Interviewer: What chemical problem does this site pose?

Designer: It sets greasy side chains close to charged ones. The target, a lipocalin-like domain-containing protein from a Candidatus Bathyarchaeota archaeon, offers nonpolar Pro121, Leu122, Leu124 and Met129 near strands bearing Glu103, Arg104 and Glu106. A binder must cover the former without leaving the latter short of polar partners. All structures and outcomes here come from computed predictions, not measurements.

Interviewer: The binder is a nanobody, and both chains are numbered sequentially.

The target is: MSITDFVGTWRLQSVETRKEDGSLHRQGKRKGYLIYSPEGYMGVSFMKEGRTEFASGDIRGGTVDEKIEAFNGYISYSGRFEVKDDKVIHVIEVSLFPNWIGERQERFYSFEDDTLTLSTPLQLVGGMMLSSHLVWEKVRD

The starting design is: DVQLVESGGGLVQPGGSLRLSCAASESFFKSSQLAWYRQGPGEQRELVAVINRGGETGYADSVKGRFTISRDNAKNMVYLLMSNLRPEDTAVYYCNRNSSTPWGQGTQVTVSS

Folding the sequences together gives this model.
């Protein structure tokens, strides 16, 4: 339960959302990386598979619908991290979703062999009370 | 600096009502979600109710139909109206944003006959 146990590169293995009673709400395929640095910084990015390209090919182009789809299919933030008791705290400085900038969000963690599971508490998402559970596997070389 | 003050707790009989208040800094109210949590003796802190910027709400199953979360953006206040209180609602109640540090001192609610 120290910072050194977190340090490394982690590849996303699974994403589940669960209802308050613990039952599965949704399980989806995502690709992503979580990085905890020795300097006490972290970054996470994960995305849905099969993302639609912008037809124009222009990074500054894209239709309204293309931009909405691209936004909805991607999560990314970075900042610092701290470890306290049974939680890791993500101190968010940079975020795709602007409303998270400046937040110090708690994540429950558990280690099992080469996996790290990070869980959110219940949150209101799309009108439902859901928790997210992401399983990460340590990248080895 | 986040300043956060919960109030309105007290001793109440089963079936009674209380209204909790949370006064916080303006930056607190810009968060994506504001919520009330509670922690009973020897228990972990659990979510009670949540409200987002658009006014959409969610409740833990244990309090649905009895508790109402609301917010007043002009006064930077979040409220929890608790009705039909039960002994199992006894806890310290905390206001927070998306389960983030730091936490306030909370306000004690005790439901006892």
């Amino acid at each position: 339960m120290s910072i050194t146990d977190f340090v490394g590169t982690w590849r996303l293995q699974s994403v589940e959302t669960r209802k308050e009673d613990g039952s599965l709400h949704r399980q989806g395929k995502r690709k992503g990386y979580l990085i905890y640095s020795p300097e006490g910084y972290m970054g996470v990015s994960f995305m849905k598979e099969g993302r639609t390209e912008f037809a124009s090919g222009d990074i500054r182009g894209g239709t309204v619908d293309e931009k909405i789809e691209a936004f909805n299919g991607y999560i990314s933030y970075s900042g610092r991290f701290e470890v306290k008791d049974d939680k890791v705290i993500h101190v968010i400085e940079v975020s795709l979703f602007p409303n998270w900038i400046g937040e110090r969000q708690e994540r429950f963690y558990s280690f099992e062999d080469d996996t790290l599971t990070l869980s959110t508490p219940l949150q209101l998402v799309g009108g439902m009370m859901l928790s997210s559970h992401l399983v990460w596997e340590k990248v080895r070389d | 600096d986040v300043q956060l003050v919960e109030s309105g707790g007290g001793l109440v009989q089963p079936g009674g009502s209380l209204r909790l208040s949370c006064a916080a800094s303006e930056s607190f109210f810009k968060s994506s979600q504001l919520a009330w949590y509670r922690q009973g003796p020897g228990e972990q802190r659990e979510l009670v109710a949540v409200i987002n910027r658009g006014g959409e709400t969610g409740y833990a199953d244990s309090v649905k139909g009895r508790f109402t979360i609301s917010r007043d953006n002009a006064k930077n206040m979040v409220y929890l109206l608790m009705s039909n209180l039960r002994p199992e609602d006894t806890a310290v109640y905390y206001c927070n944003r998306n389960s983030s540090t730091p936490w306030g001192q909370g306000t004690q609610v005790t439901v006892s006959s």

What do Val50Ser and Gly58Ala in CDR2 do with Ser100Tyr and Thr101Ser in CDR3?

Designer: They are predicted to impair binding severely, leaving no reliable placement. Originally, Val50 rests on the target's Leu124 and Met129, while Ser100 and Thr101 hydrogen-bond to its Arg104. Serine at 50 gives up nonpolar surface, which may contribute.

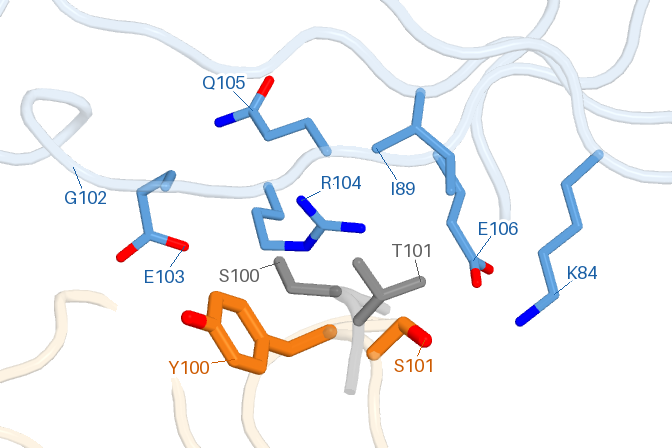
Ser100Tyr and Thr101Ser near target Arg104 and Glu106, with old side chains gray, new ones orange and target residues blue. Throughout, dashed lines are the polar contacts of just the one model drawn; the discussion ignores those that don't recur across predictions.

Interviewer: And Ser31Val in CDR1, with Thr57Gln, Asn98Arg and Ser100Val?

Designer: That design scores below the start, with no dependable pose. The binder's Ser31 and Asn98 both hydrogen-bond to target Glu103 beforehand; valine's side chain cannot, and arginine may be too long.

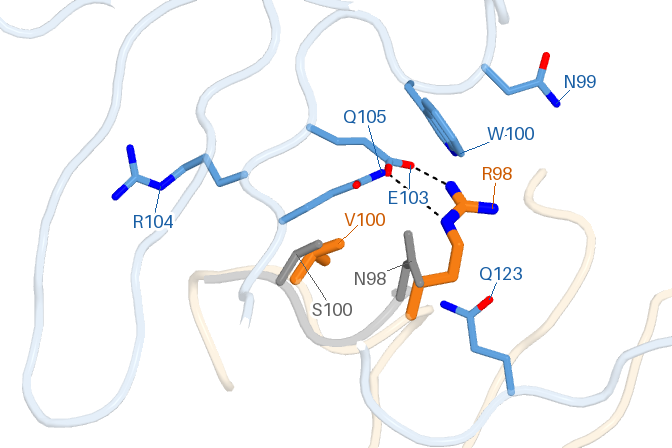
Asn98Arg and Ser100Val near target Glu103, Arg104 and Gln123.

Interviewer: What about Tyr59His, Asn98Pro, Ser99Asn and Thr101Asn?

Designer: Together they are predicted to improve binding, and this becomes the current lead. The pose shifts. In CDR3, Pro98 trades hydrogen bonds to target Glu103 and Gln123 for packing on Pro121. Backbone hydrogen bonds move too: position 99 switches from target Glu106 to Lys87, and 101 from Arg104 to Glu106. Binder Ser32 replaces Ser31 as Glu103's partner, while His59 remains peripheral. Proline may stiffen the loop usefully, but no change is isolated.

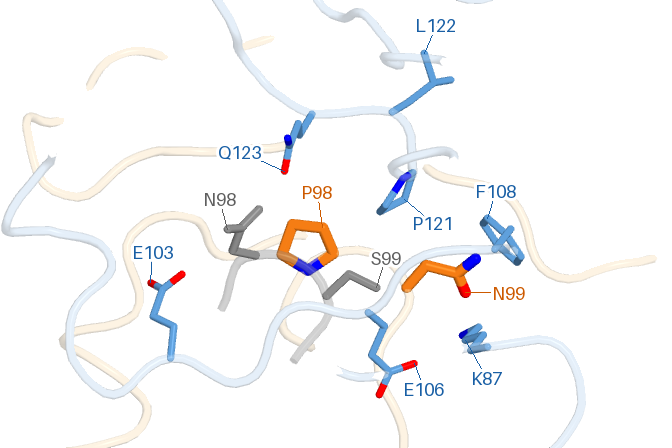
Ser99Asn and Asn98Pro near target Lys87, Glu106 and Pro121.

Interviewer: How do Ser31Leu and Thr57Gln fare on that background?

Designer: Expected affinity drops. Before and after, these positions only graze target Glu103 and Leu124, respectively. Binder Arg53 loses its packing and hydrogen bond with the target's Asn99, so the cost may be indirect.

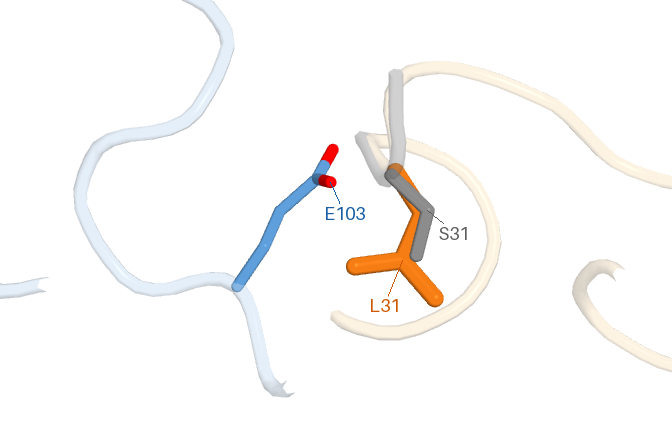
Ser31Leu beside target Glu103.

Interviewer: Take Thr57Val, Arg97Ala, Ser100Gln and Asn101Leu.

Designer: They score far below the current lead, and the complex becomes uncertain. Alanine removes a positive charge near target Arg104, but any relief is apparently outweighed. Rewriting CDR3 could disturb Asn101's backbone bond to target Glu106.

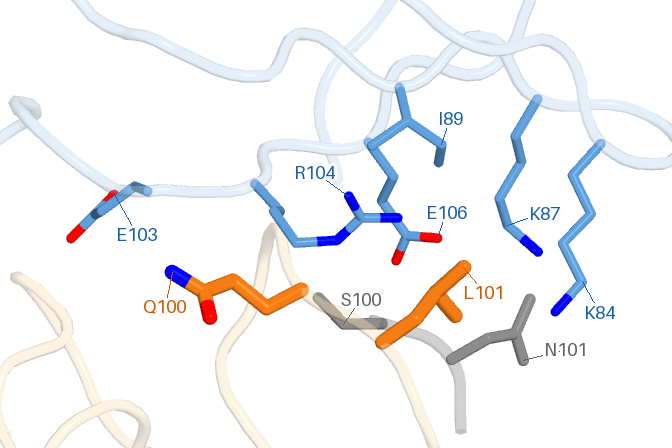
Asn101Leu and Ser100Gln near target Lys87 and Glu106.

Interviewer: What happens with Ser31Tyr, Ser32Lys, Gln33Leu and Val50Phe?

Designer: A large loss of affinity is expected, with no trustworthy pose. In the lead, Ser32 hydrogen-bonds to target Glu103, and Gln33 to the Leu124 backbone. Leucine lacks glutamine's bonding amide, and lysine, despite its complementary charge, may not fit where serine does.

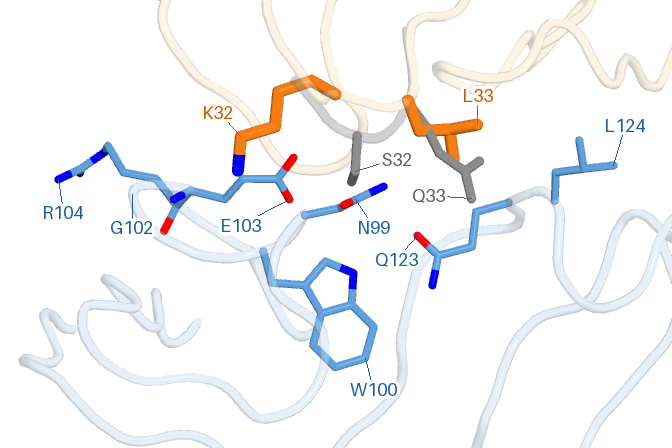
Gln33Leu and Ser32Lys, overlaid on the earlier pose, near target Glu103, Gln123 and Leu124.

Interviewer: And Gln33Tyr, Arg53Ser, Thr57Phe and Gly58Leu?

Designer: These are predicted to impair binding badly, and no convincing arrangement emerges. They replace both Gln33, which bonds to target Leu124, and Arg53, which bonds to target Asn99. Serine is probably too short to substitute for arginine.

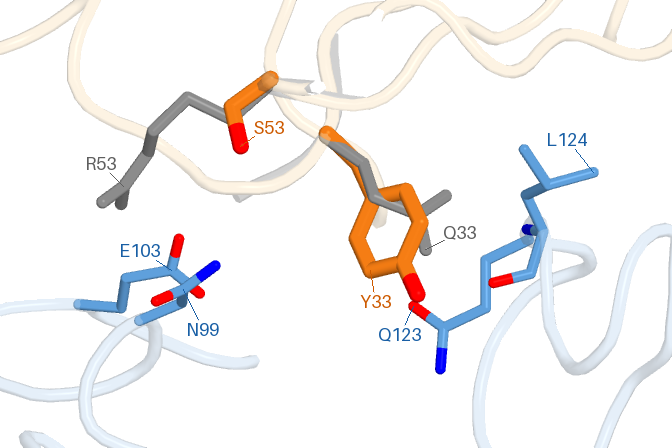
Gln33Tyr and Arg53Ser, overlaid on the earlier pose, near target Asn99 and Leu124.

Interviewer: What do Thr57Ile and Asn101Tyr do?

Designer: The pair scores far below the lead. Ile57 stays marginal, while Tyr101 packs against target Lys84, Ile89 and Glu106 and moves its backbone bond from Glu106 to Arg104. The pose shifts, Ser32 loses its bonds to target Glu103, and binder Arg45 approaches the like-charged target Lys87. The new packing seems to come at the expense of better contacts.

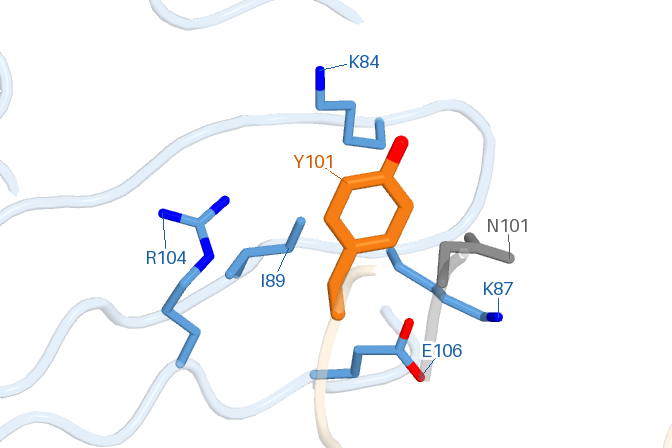
Asn101Tyr among target Lys84, Ile89, Arg104 and Glu106.

Interviewer: How about Ser32Gly, Asn52Asp, Gly58Trp and Ser100Thr?

Designer: Predicted binding is greatly impaired, with the placement unresolved. Glycine removes the hydroxyl that bonds to target Glu103. In CDR2, aspartate brings charge near the target's nonpolar Leu124, and tryptophan may crowd its Met129.

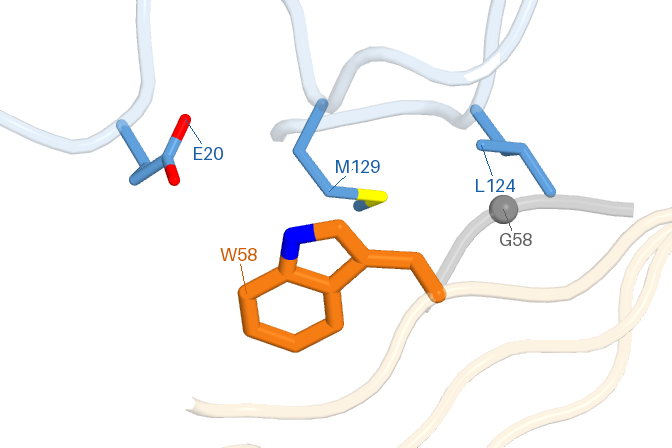
Gly58Trp near target Leu124 and Met129.

Interviewer: What comes of Gly58Ala with Asn99Trp?

Designer: The design scores about level with the lead, which stays. Ala58 now packs on target Met129. Trp99 keeps the backbone bond to target Lys87 and packing on Pro121, and adds Phe108. However, binder Gln33 and Pro98 lose packing, perhaps cancelling the gains.

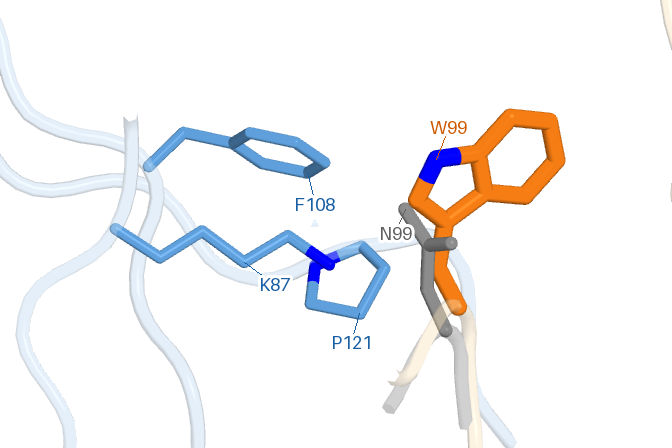
Asn99Trp near target Lys87, Phe108 and Pro121.

Interviewer: And Ser32His with Gly58Leu?

Designer: They are expected to reduce affinity sharply, and no pose is credible. Histidine may fail to reproduce serine's bonding to target Glu103, or leucine may be too large where glycine skims target Leu124 and Met129. This design cannot separate the two.

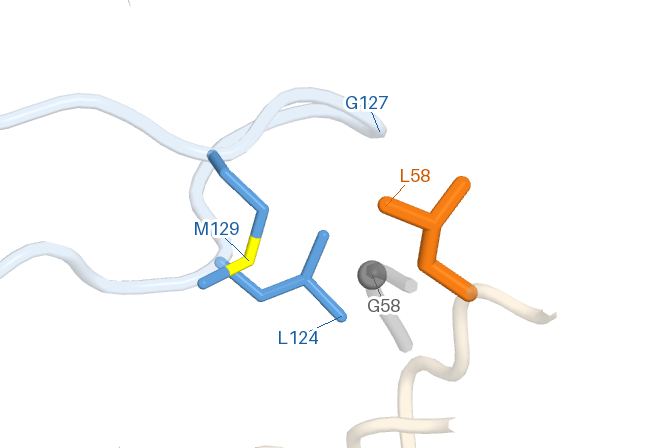
Gly58Leu near target Leu124, Gly127 and Met129.

Interviewer: Consider Ser31Arg, Ser32Arg, Val50Arg and Thr57Ile.

Designer: That set scores far below the lead, without a settled complex. Arginines near target Glu103 look attractive by charge, but Ser32's compact bonding is sacrificed. Arginine at 50 also puts charge where valine meets target Met129, plausibly a costly burial.

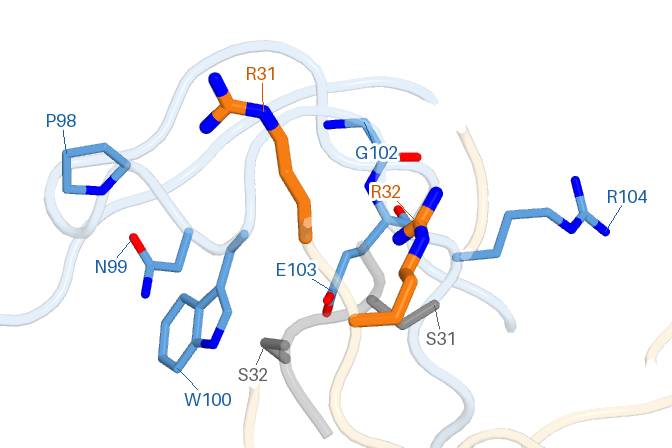
Ser32Arg and Ser31Arg, overlaid on the earlier pose, near target Trp100 and Glu103.

Interviewer: What about Asn52Leu, Thr57Phe, His59Phe and Pro98Val?

Designer: These are predicted to impair binding. Leu52 gains packing on target Leu124, but neither phenylalanine engages much. Val98 only brushes target Pro121, which proline packed against, and Arg53 loses packing on target Asn99. Those losses may outweigh the leucine.

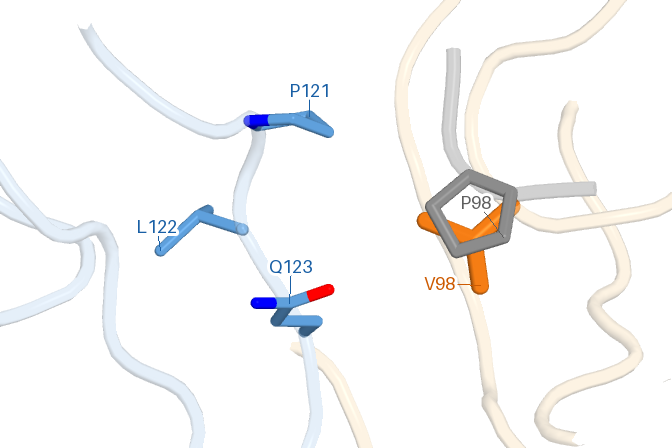
Pro98Val near target Pro121, Leu122 and Gln123.

Interviewer: How do Thr57Met and Arg97Asp compare?

Designer: They score below the lead. Reversing the charge near target Arg104 sounds helpful, yet the shorter Asp97 finds no steady partner, and Met57 stays peripheral. Binder Asn99 gains packing on target Gln105, but Arg53 and Pro98 lose their contacts. Arg97 may help hold the loops in shape.

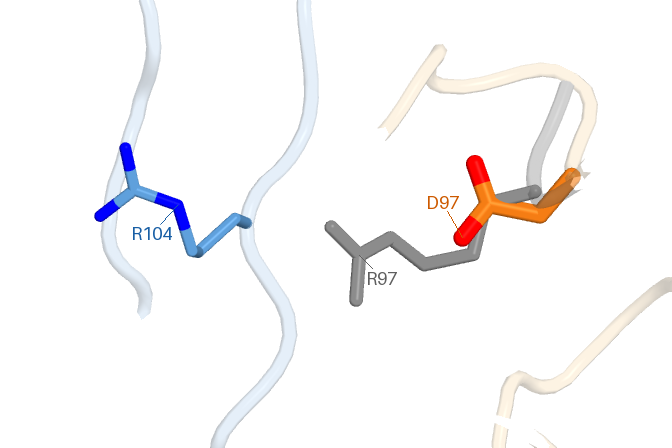
Arg97Asp near target Arg104.

Interviewer: And Lys30Arg with Val50Ile?

Designer: This pair is expected to enhance affinity and becomes the current lead. Valine packed only on target Met129; isoleucine, one carbon larger, also reaches Gln123 and Leu124. Position 30 in CDR1 makes no lasting contact either way, so better filling at 50 is the likelier explanation, though not tested alone.

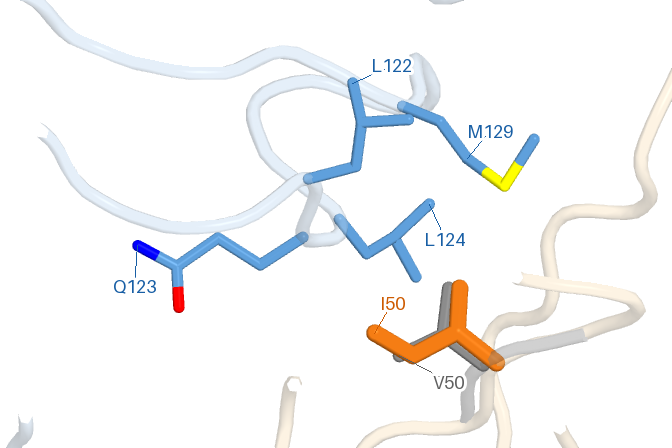
Val50Ile near target Gln123, Leu124 and Met129.

Interviewer: What follows from Phe28Ile, Asn52Leu, Thr57Ile and Asn99Tyr?

Designer: Binding is predicted to improve, so all four carry forward. Leu52 packs on target Leu124, as asparagine now did, but is better matched to that greasy surface. Tyr99 retains the contacts with target Lys87, Phe108 and Pro121, and its ring may suit the last two. Ile28 makes no steady contact, and Ile57 very little. Binder Glu56 gains packing on target Leu124 and Arg97 bonds to the target's Arg104 backbone, while Pro98 leaves Pro121. The credit cannot be divided.

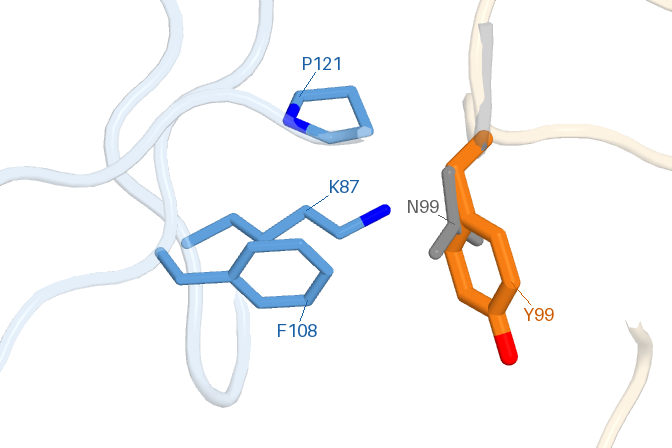
Asn99Tyr near target Lys87, Phe108 and Pro121.

Interviewer: What about Ser32Tyr, Ile57Met, Gly58Tyr and Arg97Trp?

Designer: They score far below the current lead, with no reliable pose. Large rings replace Ser32 and Arg97, which bond to target Glu103 and Arg104, and tiny Gly58. Crowding and lost hydrogen bonds are both plausible.

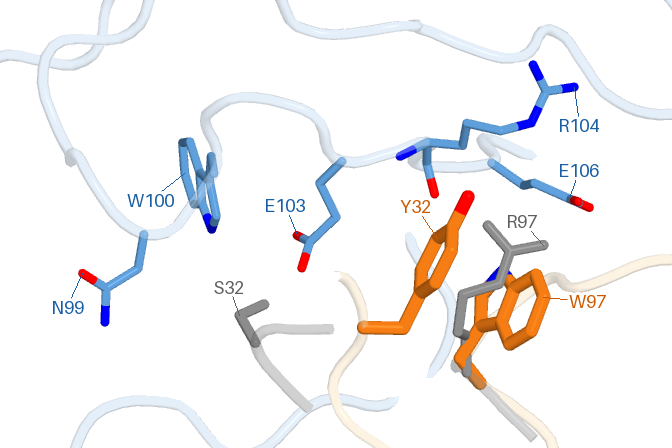
Ser32Tyr and Arg97Trp, overlaid on the earlier pose, near target Glu103 and Arg104.

Interviewer: Which design is best overall?

Designer: The one combining Phe28Ile, Lys30Arg, Val50Ile, Asn52Leu, Thr57Ile, Tyr59His, Asn98Pro, Ser99Tyr and Thr101Asn. It scores far above the start, with a confidently predicted interface.

Its sequence is: DVQLVESGGGLVQPGGSLRLSCAASESIFRSSQLAWYRQGPGEQRELVAIILRGGEIGHADSVKGRFTISRDNAKNMVYLLMSNLRPEDTAVYYCNRPYSNPWGQGTQVTVSS

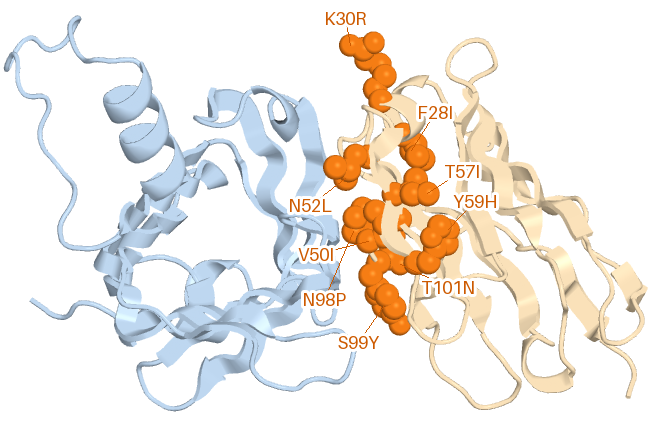
The final complex, with the target pale blue, the binder pale orange and side chains that differ from the start as orange spheres.

Interviewer: So what does this target want from a binder?

Designer: The predictions favor aliphatic side chains over its nonpolar patch: the binder's framework Leu47, with Ile50 and Leu52, covering target Leu122, Leu124 and Met129. In CDR3, they favor Pro98 against target Gln123 and Tyr99 against Phe108 and Pro121, though an aromatic ring at 99 is no guarantee of a gain.

Around that packing, they favor well-placed hydrogen bonds: binder Ser32 to target Glu103; Gln33, Arg53 and Arg97 to the target backbone at Leu124, Asn99 and Arg104; and the backbones of binder Tyr99 and Asn101 to target Lys87 and Glu106.

They disfavor replacing the binder's Ser32, Gln33, Arg97 or Ser100, putting anything larger than alanine at 58, or putting bulky groups at 101. Serine, arginine and phenylalanine at 50 also appear only in designs scoring far lower. Because the changes come in groups, these warnings are inferences, but they suggest choosing side chains for fit rather than for opposite charge or added bulk alone.